# Reading a Minibinder Interface, One Mutation at a Time

The target here is a DUF7344 domain-containing protein from the archaeon *Natrarchaeobius*. The binder is a 67-residue minibinder, changed step by step, with each step built on the best version so far, which I'll call the working design. Every structure and every effect on binding described below was computed by a structure prediction model that scores interfaces; nothing was measured in a lab.

Target sequence: MNDRSVSVSELREADLDHSVEELLRLFSDPSVRATIRWLYERPDTTIDELASVIVAEQAADEATIATESEYERERIRLHHVVLPRLDDHDMITYEYDSGTVTETDIHEAIRSFLGVDTDERPS

Starting binder sequence: MKKKKLSKKMEEALESLRENLGGTEEYERISKQLLEQAEKGNDWIAYKSAAIYIEKKFPGVKFPIIN

A model of the two together, with the target as the first chain:
Amino acid sequence: MNDRSVSVSELREADLDHSVEELLRLFSDPSVRATIRWLYERPDTTIDELASVIVAEQAADEATIATESEYERERIRLHHVVLPRLDDHDMITYEYDSGTVTETDIHEAIRSFLGVDTDERPS
Amino acid sequence: MKKKKLSKKMEEALESLRENLGGTEEYERISKQLLEQAEKGNDWIAYKSAAIYIEKKFPGVKFPIIN
């Protein structure tokens, strides 16, 4: 997702360790964006909590109640795809033995680009 | 055979749905889905789903979530 050209410019100017093209590909995944959004409010979480929040938000958009099958499928995808990608980009630390997910270094420009750094700070 | 006892959180979710959506077709539909998931033993995911649904539908209503 790319909301505004000025936000892309801010991303380029932030002197990040990753190219803008890499980041835009990473952020194209709705589960990646949802994970970063959740970590802004809960910088220490678990894969179980993330999977539950993601499927509940998707179900709410469809005016339904999430099922265990949807939760399990999302948890599997987080484990094999989403969380390893975020870990590989040094944005989180994913401890697969415990299932813990901790924000490591999510730059302010990334939060601004994704629209998550309003007045909802984790303190 | 006895029916499974609903958790306290599930009972709170059903009461919040009734208070906010009672008397509507939406209440009947969502409460039925919620109870179906609870009967399968998925109380916690169903509770979280209902909480997020209510907060999105009624932004001024705070529903106790995982904390």

The site on the target combines helical residues (Ser52, Val53, Ala56, Glu57, Ala60, Asp61, Glu68 and Tyr71) with a loop running from Ala63 to Thr67. It is a mostly small, greasy surface with acidic residues around it. The starting binder met it with two helices. On helix 2, Ile30, Gln33 and Leu34 gathered around the target's Ile65, while Arg29 hydrogen-bonded to the backbone of Ala63. On helix 3, Trp44 and Ile45 packed against Ser52 and Tyr71, Ser49 and Ile52 sat over Ala56, Tyr53 covered Ala60 and Ala63, and Lys56 paired with Asp61. Between the helices, Asn42 hydrogen-bonded to Glu68.

## Step 1: Isoleucine in place of Lys56

Lys56 sits near the end of the binder's helix 3, where its positive charge formed a salt bridge with the target's Asp61. The mutation swapped that long, charged side chain for a greasy one.

Seemingly, the isoleucine variant's predicted affinity for the target was lower than that of the working design, so Lys56 stayed. The model could not place Ile56 with enough certainty to read its contacts. The likely reason is charge: isoleucine cannot form a salt bridge with an aspartate.

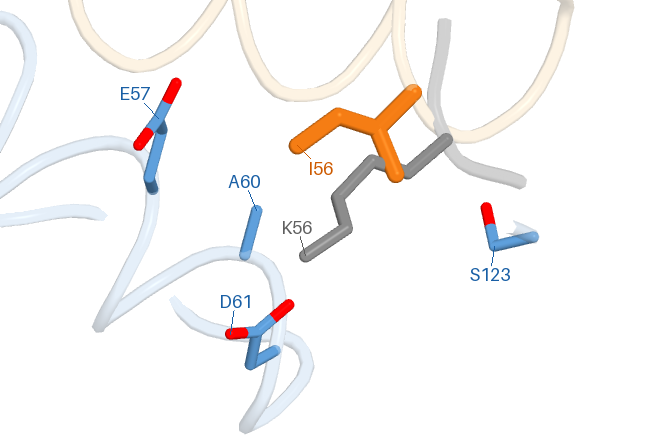
Isoleucine in place of Lys56, with the old side chain in gray, the new one in orange and target residues including Glu57, Ala60 and Asp61 in blue. Here and below, any dashes link polar atoms that lie close in one sampled model; some don't hold up in repeat predictions, and the text doesn't count them.

## Step 2: Four mutations on helices 2 and 3

This step put glutamate in place of Gln33, alanine in place of Leu34, valine in place of Ile45 and arginine in place of Tyr53. On helix 2, Gln33 hydrogen-bonded to the backbone of the target's Ile65 and packed on it, with Leu34 against the same residue. On helix 3, Ile45 touched Ser52 and Tyr71, and Tyr53 covered Ala60 and Ala63.

Introduced together into the working design, the four produced a predicted loss in binding, and none was kept. None of the new side chains was placed reliably, so the loss can't be divided among them. One plausible contributor is Ala34, which has little side chain left to pack against Ile65.

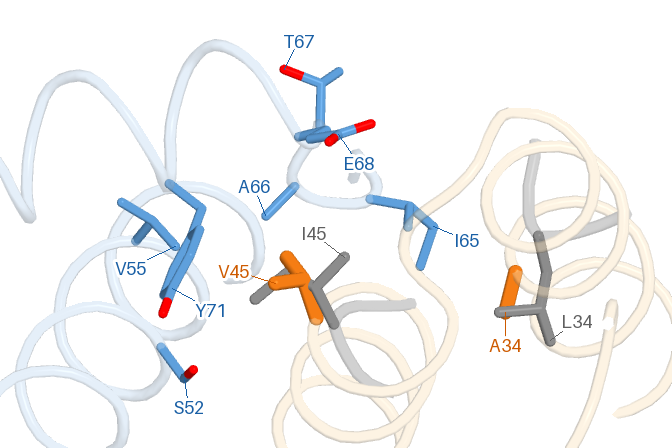
Valine in place of Ile45 and alanine in place of Leu34, near target residues including Ser52, Ile65 and Tyr71.

## Step 3: Four mutations from the first residues to the tail

Here methionine replaced Lys2, isoleucine replaced Lys48, arginine replaced Lys62 and phenylalanine replaced Ile66. Only Lys48, on helix 3, had been in steady contact with the target, packing on Ser52 and Val53. Lys2 lies at the start of the chain, and Lys62 and Ile66 lie in the tail after helix 3.

With all four in place, the target was predicted to be engaged better than by the working design, and all four were carried forward. Phe66 now packed on the target's Trp38, Arg42, Glu49 and Val53, and its backbone hydrogen-bonded to Arg42. Ile48 kept its contact with Ser52, while Met2 and Arg62 touched nothing steadily. The new aromatic contacts probably helped, but Phe66 was not tested alone, so the credit remains shared.

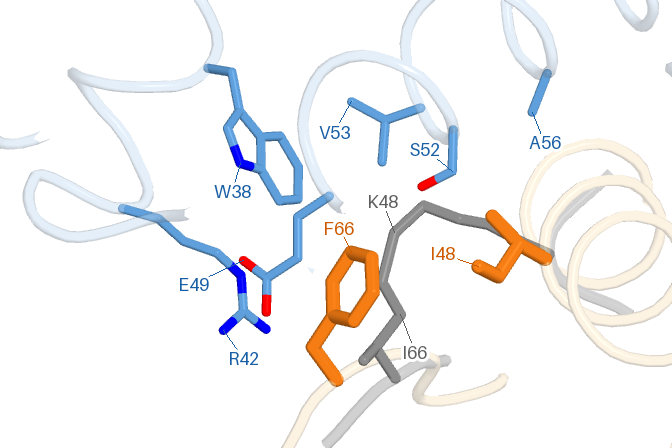
Isoleucine in place of Lys48 and phenylalanine in place of Ile66, near target residues including Trp38, Arg42, Glu49 and Ser52.

## Step 4: Leucine in place of Ile45

Ile45, early in helix 3, packed on the target's Ser52, Thr67, Glu68 and Tyr71. Leucine is the same size and just as greasy, but branches at a different point.

As for leucine at 45, the binder ended up binding better by the model's reckoning, and the mutation was kept. Leu45 packed on Ser52, Ala66, Thr67 and Tyr71, exchanging the acidic Glu68 for the small, nonpolar Ala66. That may be a better match for a greasy side chain.

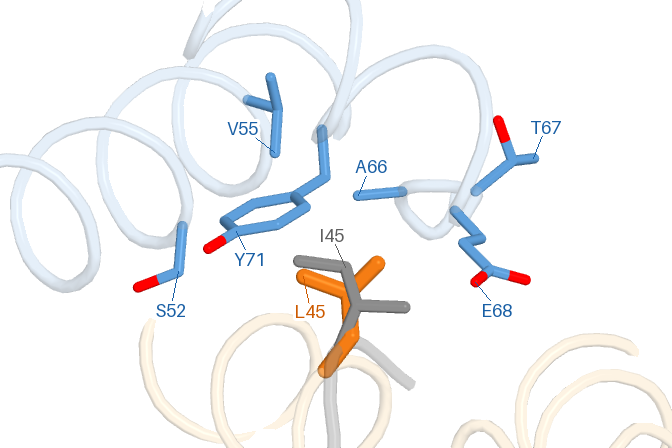
Leucine in place of Ile45, near target residues including Ser52, Ala66, Thr67 and Tyr71.

## Step 5: Mutations at 29, 33, 45 and 66

Leucine replaced Arg29, histidine replaced Gln33, arginine replaced Leu45 and tyrosine replaced Phe66. Arg29 and Gln33 both hydrogen-bonded to the target's loop backbone, at Ala63 and Ile65. Leu45 had the contacts just described, and Phe66 packed on Trp38, Arg42, Glu49 and Val53.

With this quadruple mutant, predicted target binding was greatly diminished, and the working design stayed as it was. The model gave no dependable position for any of the four new side chains. Arg45 is a reasonable suspect, since it puts a charge where a greasy residue had packed, but the other three changes can't be cleared.

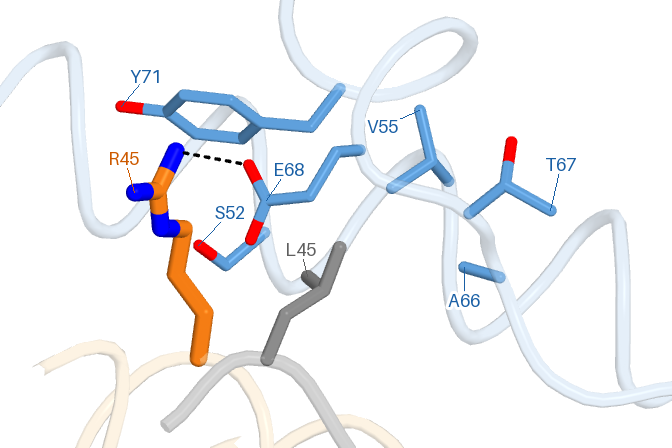
Arginine in place of Leu45, near target residues including Ser52, Ala66, Thr67 and Tyr71.

## Step 6: Phenylalanine in place of Ile48

Ile48, in the middle of helix 3, packed on the target's Ser52 and Val53. Phenylalanine is also greasy, but considerably larger.

In the event of this mutation, the model expected affinity for the target to decrease sharply, so Ile48 remained. Phe48 still reached Ser52 and Val53, but its neighbors suffered: Trp44 lost its contact with Tyr71, and Phe66 lost Val53. The larger ring probably needed more room than was available.

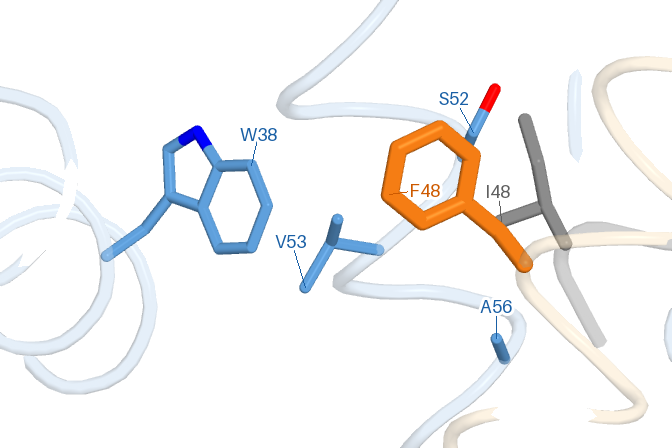
Phenylalanine in place of Ile48, near target residues including Trp38, Ser52 and Val53.

## Step 7: Mutations at 29, 30, 49 and 59

Lysine replaced Arg29, leucine replaced Ile30, tyrosine replaced Ser49 and glutamate replaced Pro59. Arg29 held the backbone of the target's Ala63, and Ile30 packed on Thr64 and Ile65. Ser49, on helix 3, packed on Ile65 and hydrogen-bonded to the backbone of Ala66. Pro59, just past helix 3, had no steady contact.

Seemingly, this variant's predicted affinity was far lower than that of the working design, and all four mutations were dropped. Again, the new side chains could not be placed with confidence. Tyrosine is much bulkier than serine and may not have fitted so close to the loop, though the blame can't be pinned on it.

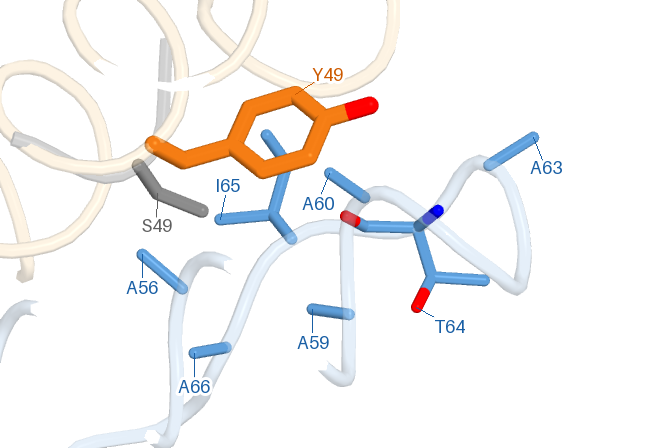
Tyrosine in place of Ser49, near target residues including Ala56, Ile65 and Ala66.

## Step 8: Tyrosine in place of Ile65

Ile65, in the binder's tail, packed on the target's Trp38. Tyrosine brings an aromatic ring and a hydroxyl group.

Introduced into the working design, it produced a predicted gain in binding and was carried forward. Tyr65 still packed on Trp38, and Lys56 picked up a contact with Ala60. A flat aromatic ring probably suits a tryptophan better than isoleucine's smaller, branched side chain.

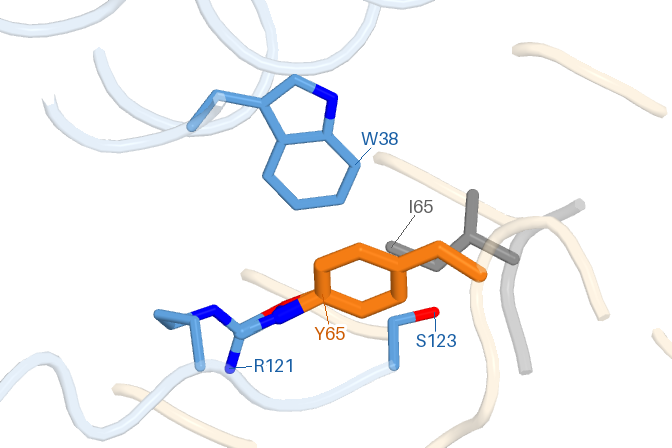
Tyrosine in place of Ile65, near target residues Trp38, Arg121 and Ser123.

## Step 9: Methionine in place of Tyr53

Tyr53, in the second half of helix 3, packed on the target's Ala60 and Ala63. Methionine is greasy too, but flexible and without a ring.

With methionine in place, the target was predicted to be engaged far worse than by the working design, and Tyr53 was retained. Yet Met53 touched Ala60, Ala63 and also Thr64, so the contact list alone would have suggested otherwise. Losing the aromatic ring is the likeliest explanation.

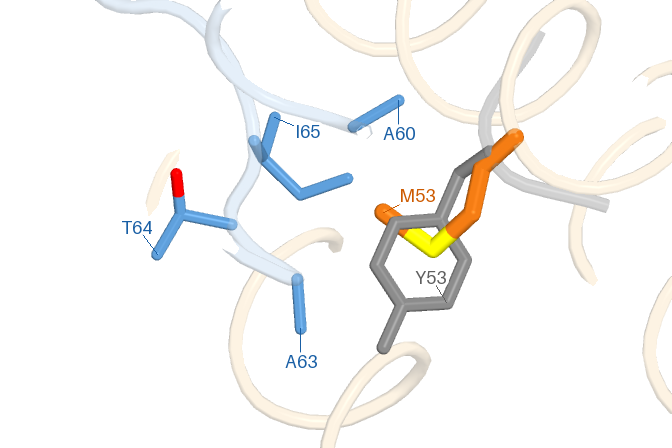
Methionine in place of Tyr53, near target residues Ala60, Ala63, Thr64 and Ile65.

## Step 10: Alanine in place of Ile52

Ile52, on helix 3, packed on the target's Val53, Ala56 and Glu57. Alanine cuts its side chain down to a single methyl group.

As for alanine at 52, the binder ended up with weaker predicted binding, and Ile52 stayed. Ala52 kept Ala56 and Glu57 but lost Val53. Lys56 gained a contact with Asp61, which evidently did not make up the difference. The smaller side chain probably left part of the greasy surface uncovered.

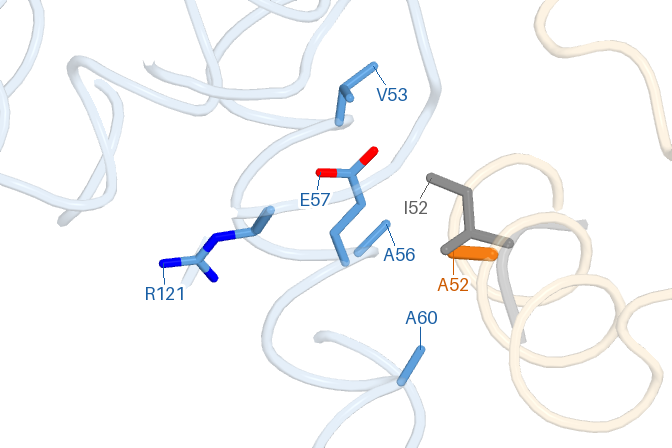
Alanine in place of Ile52, near target residues including Val53, Ala56 and Glu57.

## Step 11: Mutations at 48, 52, 55 and 66

Glutamine replaced Ile48, valine replaced Ile52, lysine replaced Glu55 and tryptophan replaced Phe66. Ile48 and Ile52 had the contacts already described, Glu55 only grazed the target's Arg121, and Phe66 packed on Trp38, Arg42, Glu49 and Val53.

In this quadruple mutant, predicted target binding was diminished, and the working design was unchanged. Gln48 gained a hydrogen bond to Ser52 while still packing there and on Val53. Val52 lost Val53, Lys55 had no steady contact, and Trp66 lost all of Phe66's partners. That last loss is the most visible change and a likely contributor, but the step doesn't isolate it.

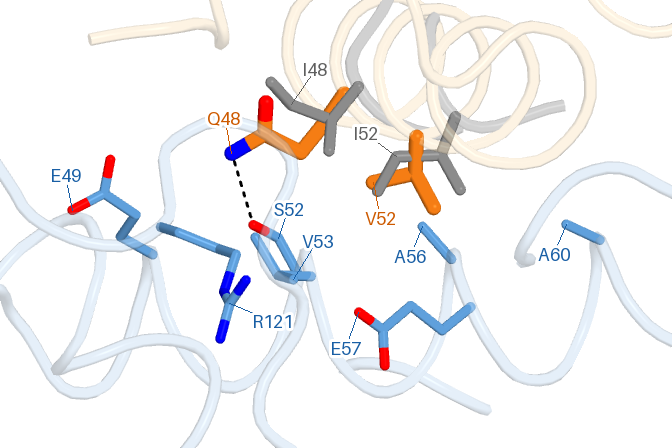
Valine in place of Ile52 and glutamine in place of Ile48, near target residues including Ser52, Val53, Ala56 and Glu57.

## Step 12: Mutations at 29, 30, 45 and 52

Lysine replaced Arg29, tryptophan replaced Ile30, methionine replaced Leu45 and leucine replaced Ile52. In the working design, Arg29 held Ala63's backbone, Ile30 packed on Thr64 and Ile65, Leu45 packed on Ser52 and Tyr71, and Ile52 covered Val53, Ala56 and Glu57.

In the event of these four mutations, affinity was expected to decrease by a large margin, and none was adopted. No new side chain had a trustworthy position, so there are no contacts to explain the drop, nor any way to divide it among the four.

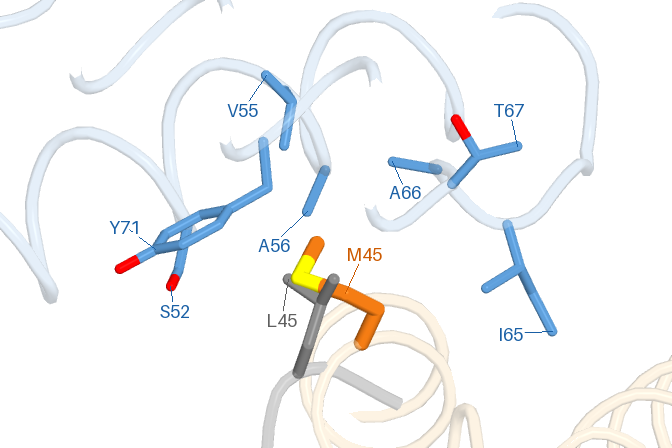
Methionine in place of Leu45, near target residues including Ser52, Ala66, Thr67 and Tyr71.

## Step 13: Valine in place of Ile48

This mutation returned to Ile48 and its packing on the target's Ser52 and Val53. Valine has the same character, but is one carbon shorter.

Seemingly, the valine variant's predicted affinity was lower than that of the working design, so isoleucine stayed. Val48 touched the same two residues. The shorter side chain may simply fill the space less well.

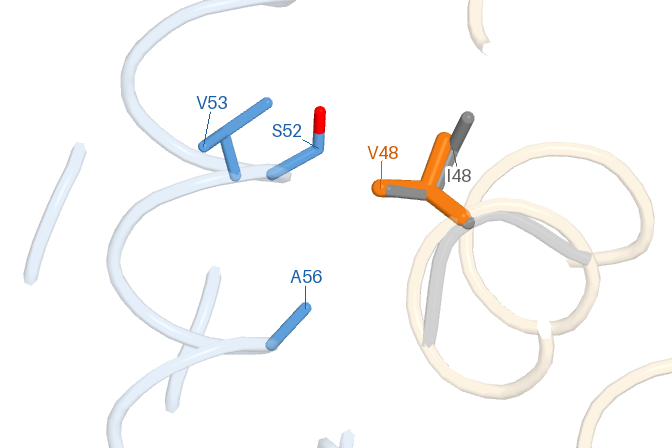
Valine in place of Ile48, near target residues Ser52, Val53 and Ala56.

## Step 14: Arginine in place of Asn20

Asn20 lies on helix 1, away from the interface, and had no steady contact with the target. Arginine is longer and positively charged.

Introduced into the working design, it produced a predicted gain in binding and was carried forward. Arg20 touched nothing on the target either, though Lys56 now packed on Asp61. The target is rich in acidic residues, so added positive charge might help from a distance, but the contacts don't settle it.

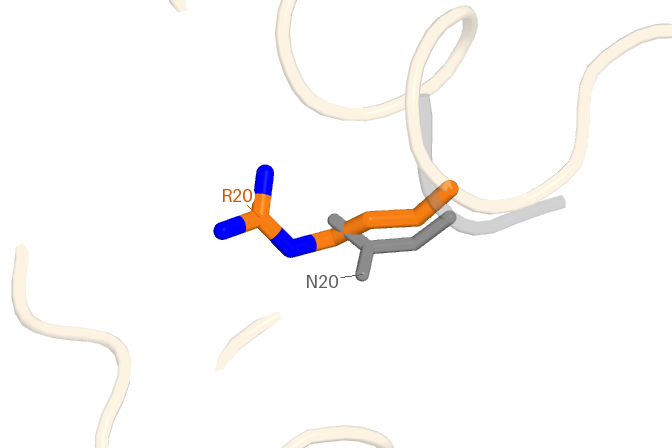
Arginine in place of Asn20, with no target residue close enough to be drawn.

## Step 15: Histidine in place of Lys57

Lys57 neighbors Lys56 on helix 3, but had no steady contact with the target. Histidine is shorter and mostly uncharged at neutral pH.

With histidine in place, the target was predicted to be engaged far worse than by the working design, and Lys57 was kept. His57 made only a glancing contact with Ala60. Losing positive charge near an acidic target could be part of the reason, though the contacts don't account for so large a drop.

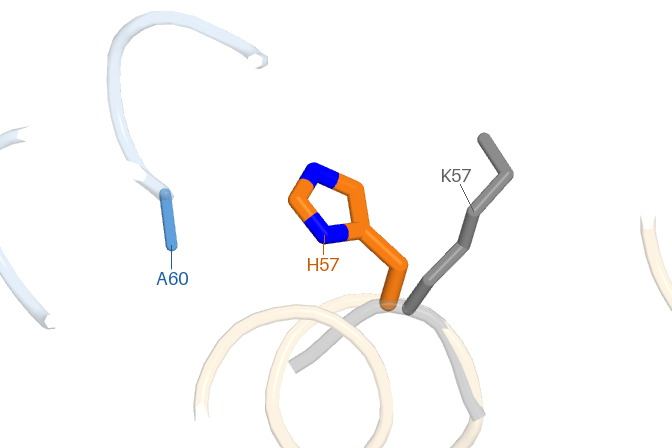
Histidine in place of Lys57, near the target's Ala60.

## Step 16: Leucine in place of Phe63

Phe63 is in the tail and had no steady contact with the target. Leucine keeps the greasy character but loses the ring.

As for leucine at 63, the binder ended up binding worse, according to the model, and Phe63 stayed. Leu63 made no steady contact either, so the interface offers no explanation.

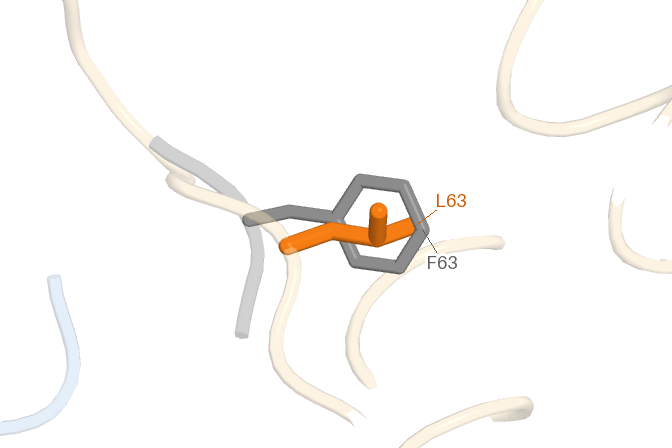
Leucine in place of Phe63, with no target residue close enough to be drawn.

## Step 17: Valine in place of Ile48, with Arg20 present

The same mutation as in step 13 was tried again, now in the background carrying Arg20. Ile48 still packed on the target's Ser52 and Val53.

With valine at 48, predicted target binding was again diminished, and isoleucine was kept. Val48 held both contacts, but Lys56 lost its packing on Asp61. As before, the missing carbon probably left the surface less well filled.

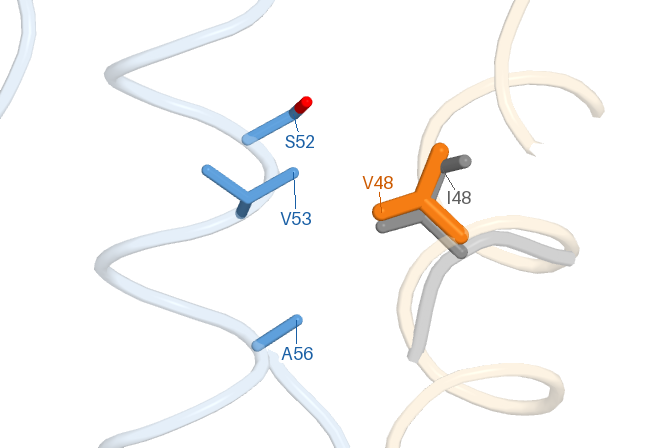
Valine in place of Ile48, near target residues Ser52, Val53 and Ala56.

## The final design

The best design overall was the one reached at step 14, carrying Met2, Arg20, Leu45, Ile48, Arg62, Tyr65 and Phe66. It was predicted to bind far better than the starting design.

Final binder sequence: MMKKKLSKKMEEALESLRERLGGTEEYERISKQLLEQAEKGNDWLAYISAAIYIEKKFPGVRFPYFN

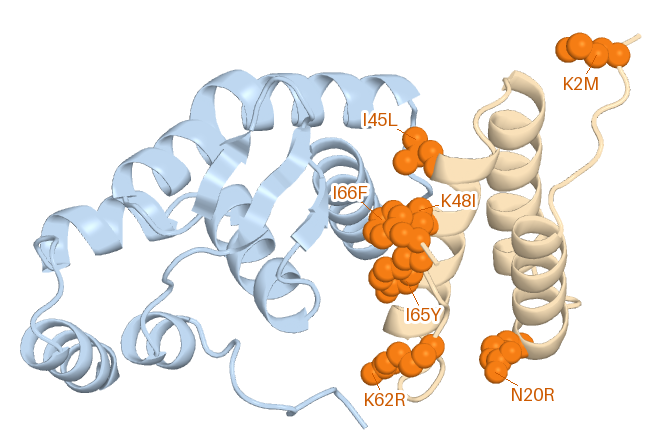
The whole final complex, with the target in pale blue, the binder in pale orange and the side chains that differ from the start as orange spheres.

## What this target wants from a binder

The predictions favor a helix 3 with greasy side chains of particular sizes. Position 45 favors leucine over isoleucine. Position 48 favors isoleucine: valine fell short twice, and phenylalanine did much worse. Position 52 favors isoleucine over alanine; valine and leucine there appeared only in losing combinations. Position 53 favors tyrosine, and methionine was a poor substitute even with similar contacts.

Charge matters at the edge. Lys56 suits the target's Asp61, and a greasy replacement is best avoided. Lys57 and Arg20 also look favorable without clear contacts of their own, as does Phe63, so residues away from the interface shouldn't be treated as free to change.

In the tail, an aromatic residue at 65 suits Trp38. Phenylalanine at 66 looks promising beside Trp38, Arg42, Glu49 and Val53, but it arrived with other mutations, and tyrosine and tryptophan there were tested only in groups.

Helix 2 and Ser49 call for more caution. Arg29, Gln33 and Ser49 hydrogen-bond to the target's loop backbone, while Ile30 and Leu34 pack around Ile65. Every combination that altered any of them was predicted to do worse, yet none was changed alone. The predictions favor keeping them, without showing which matters most.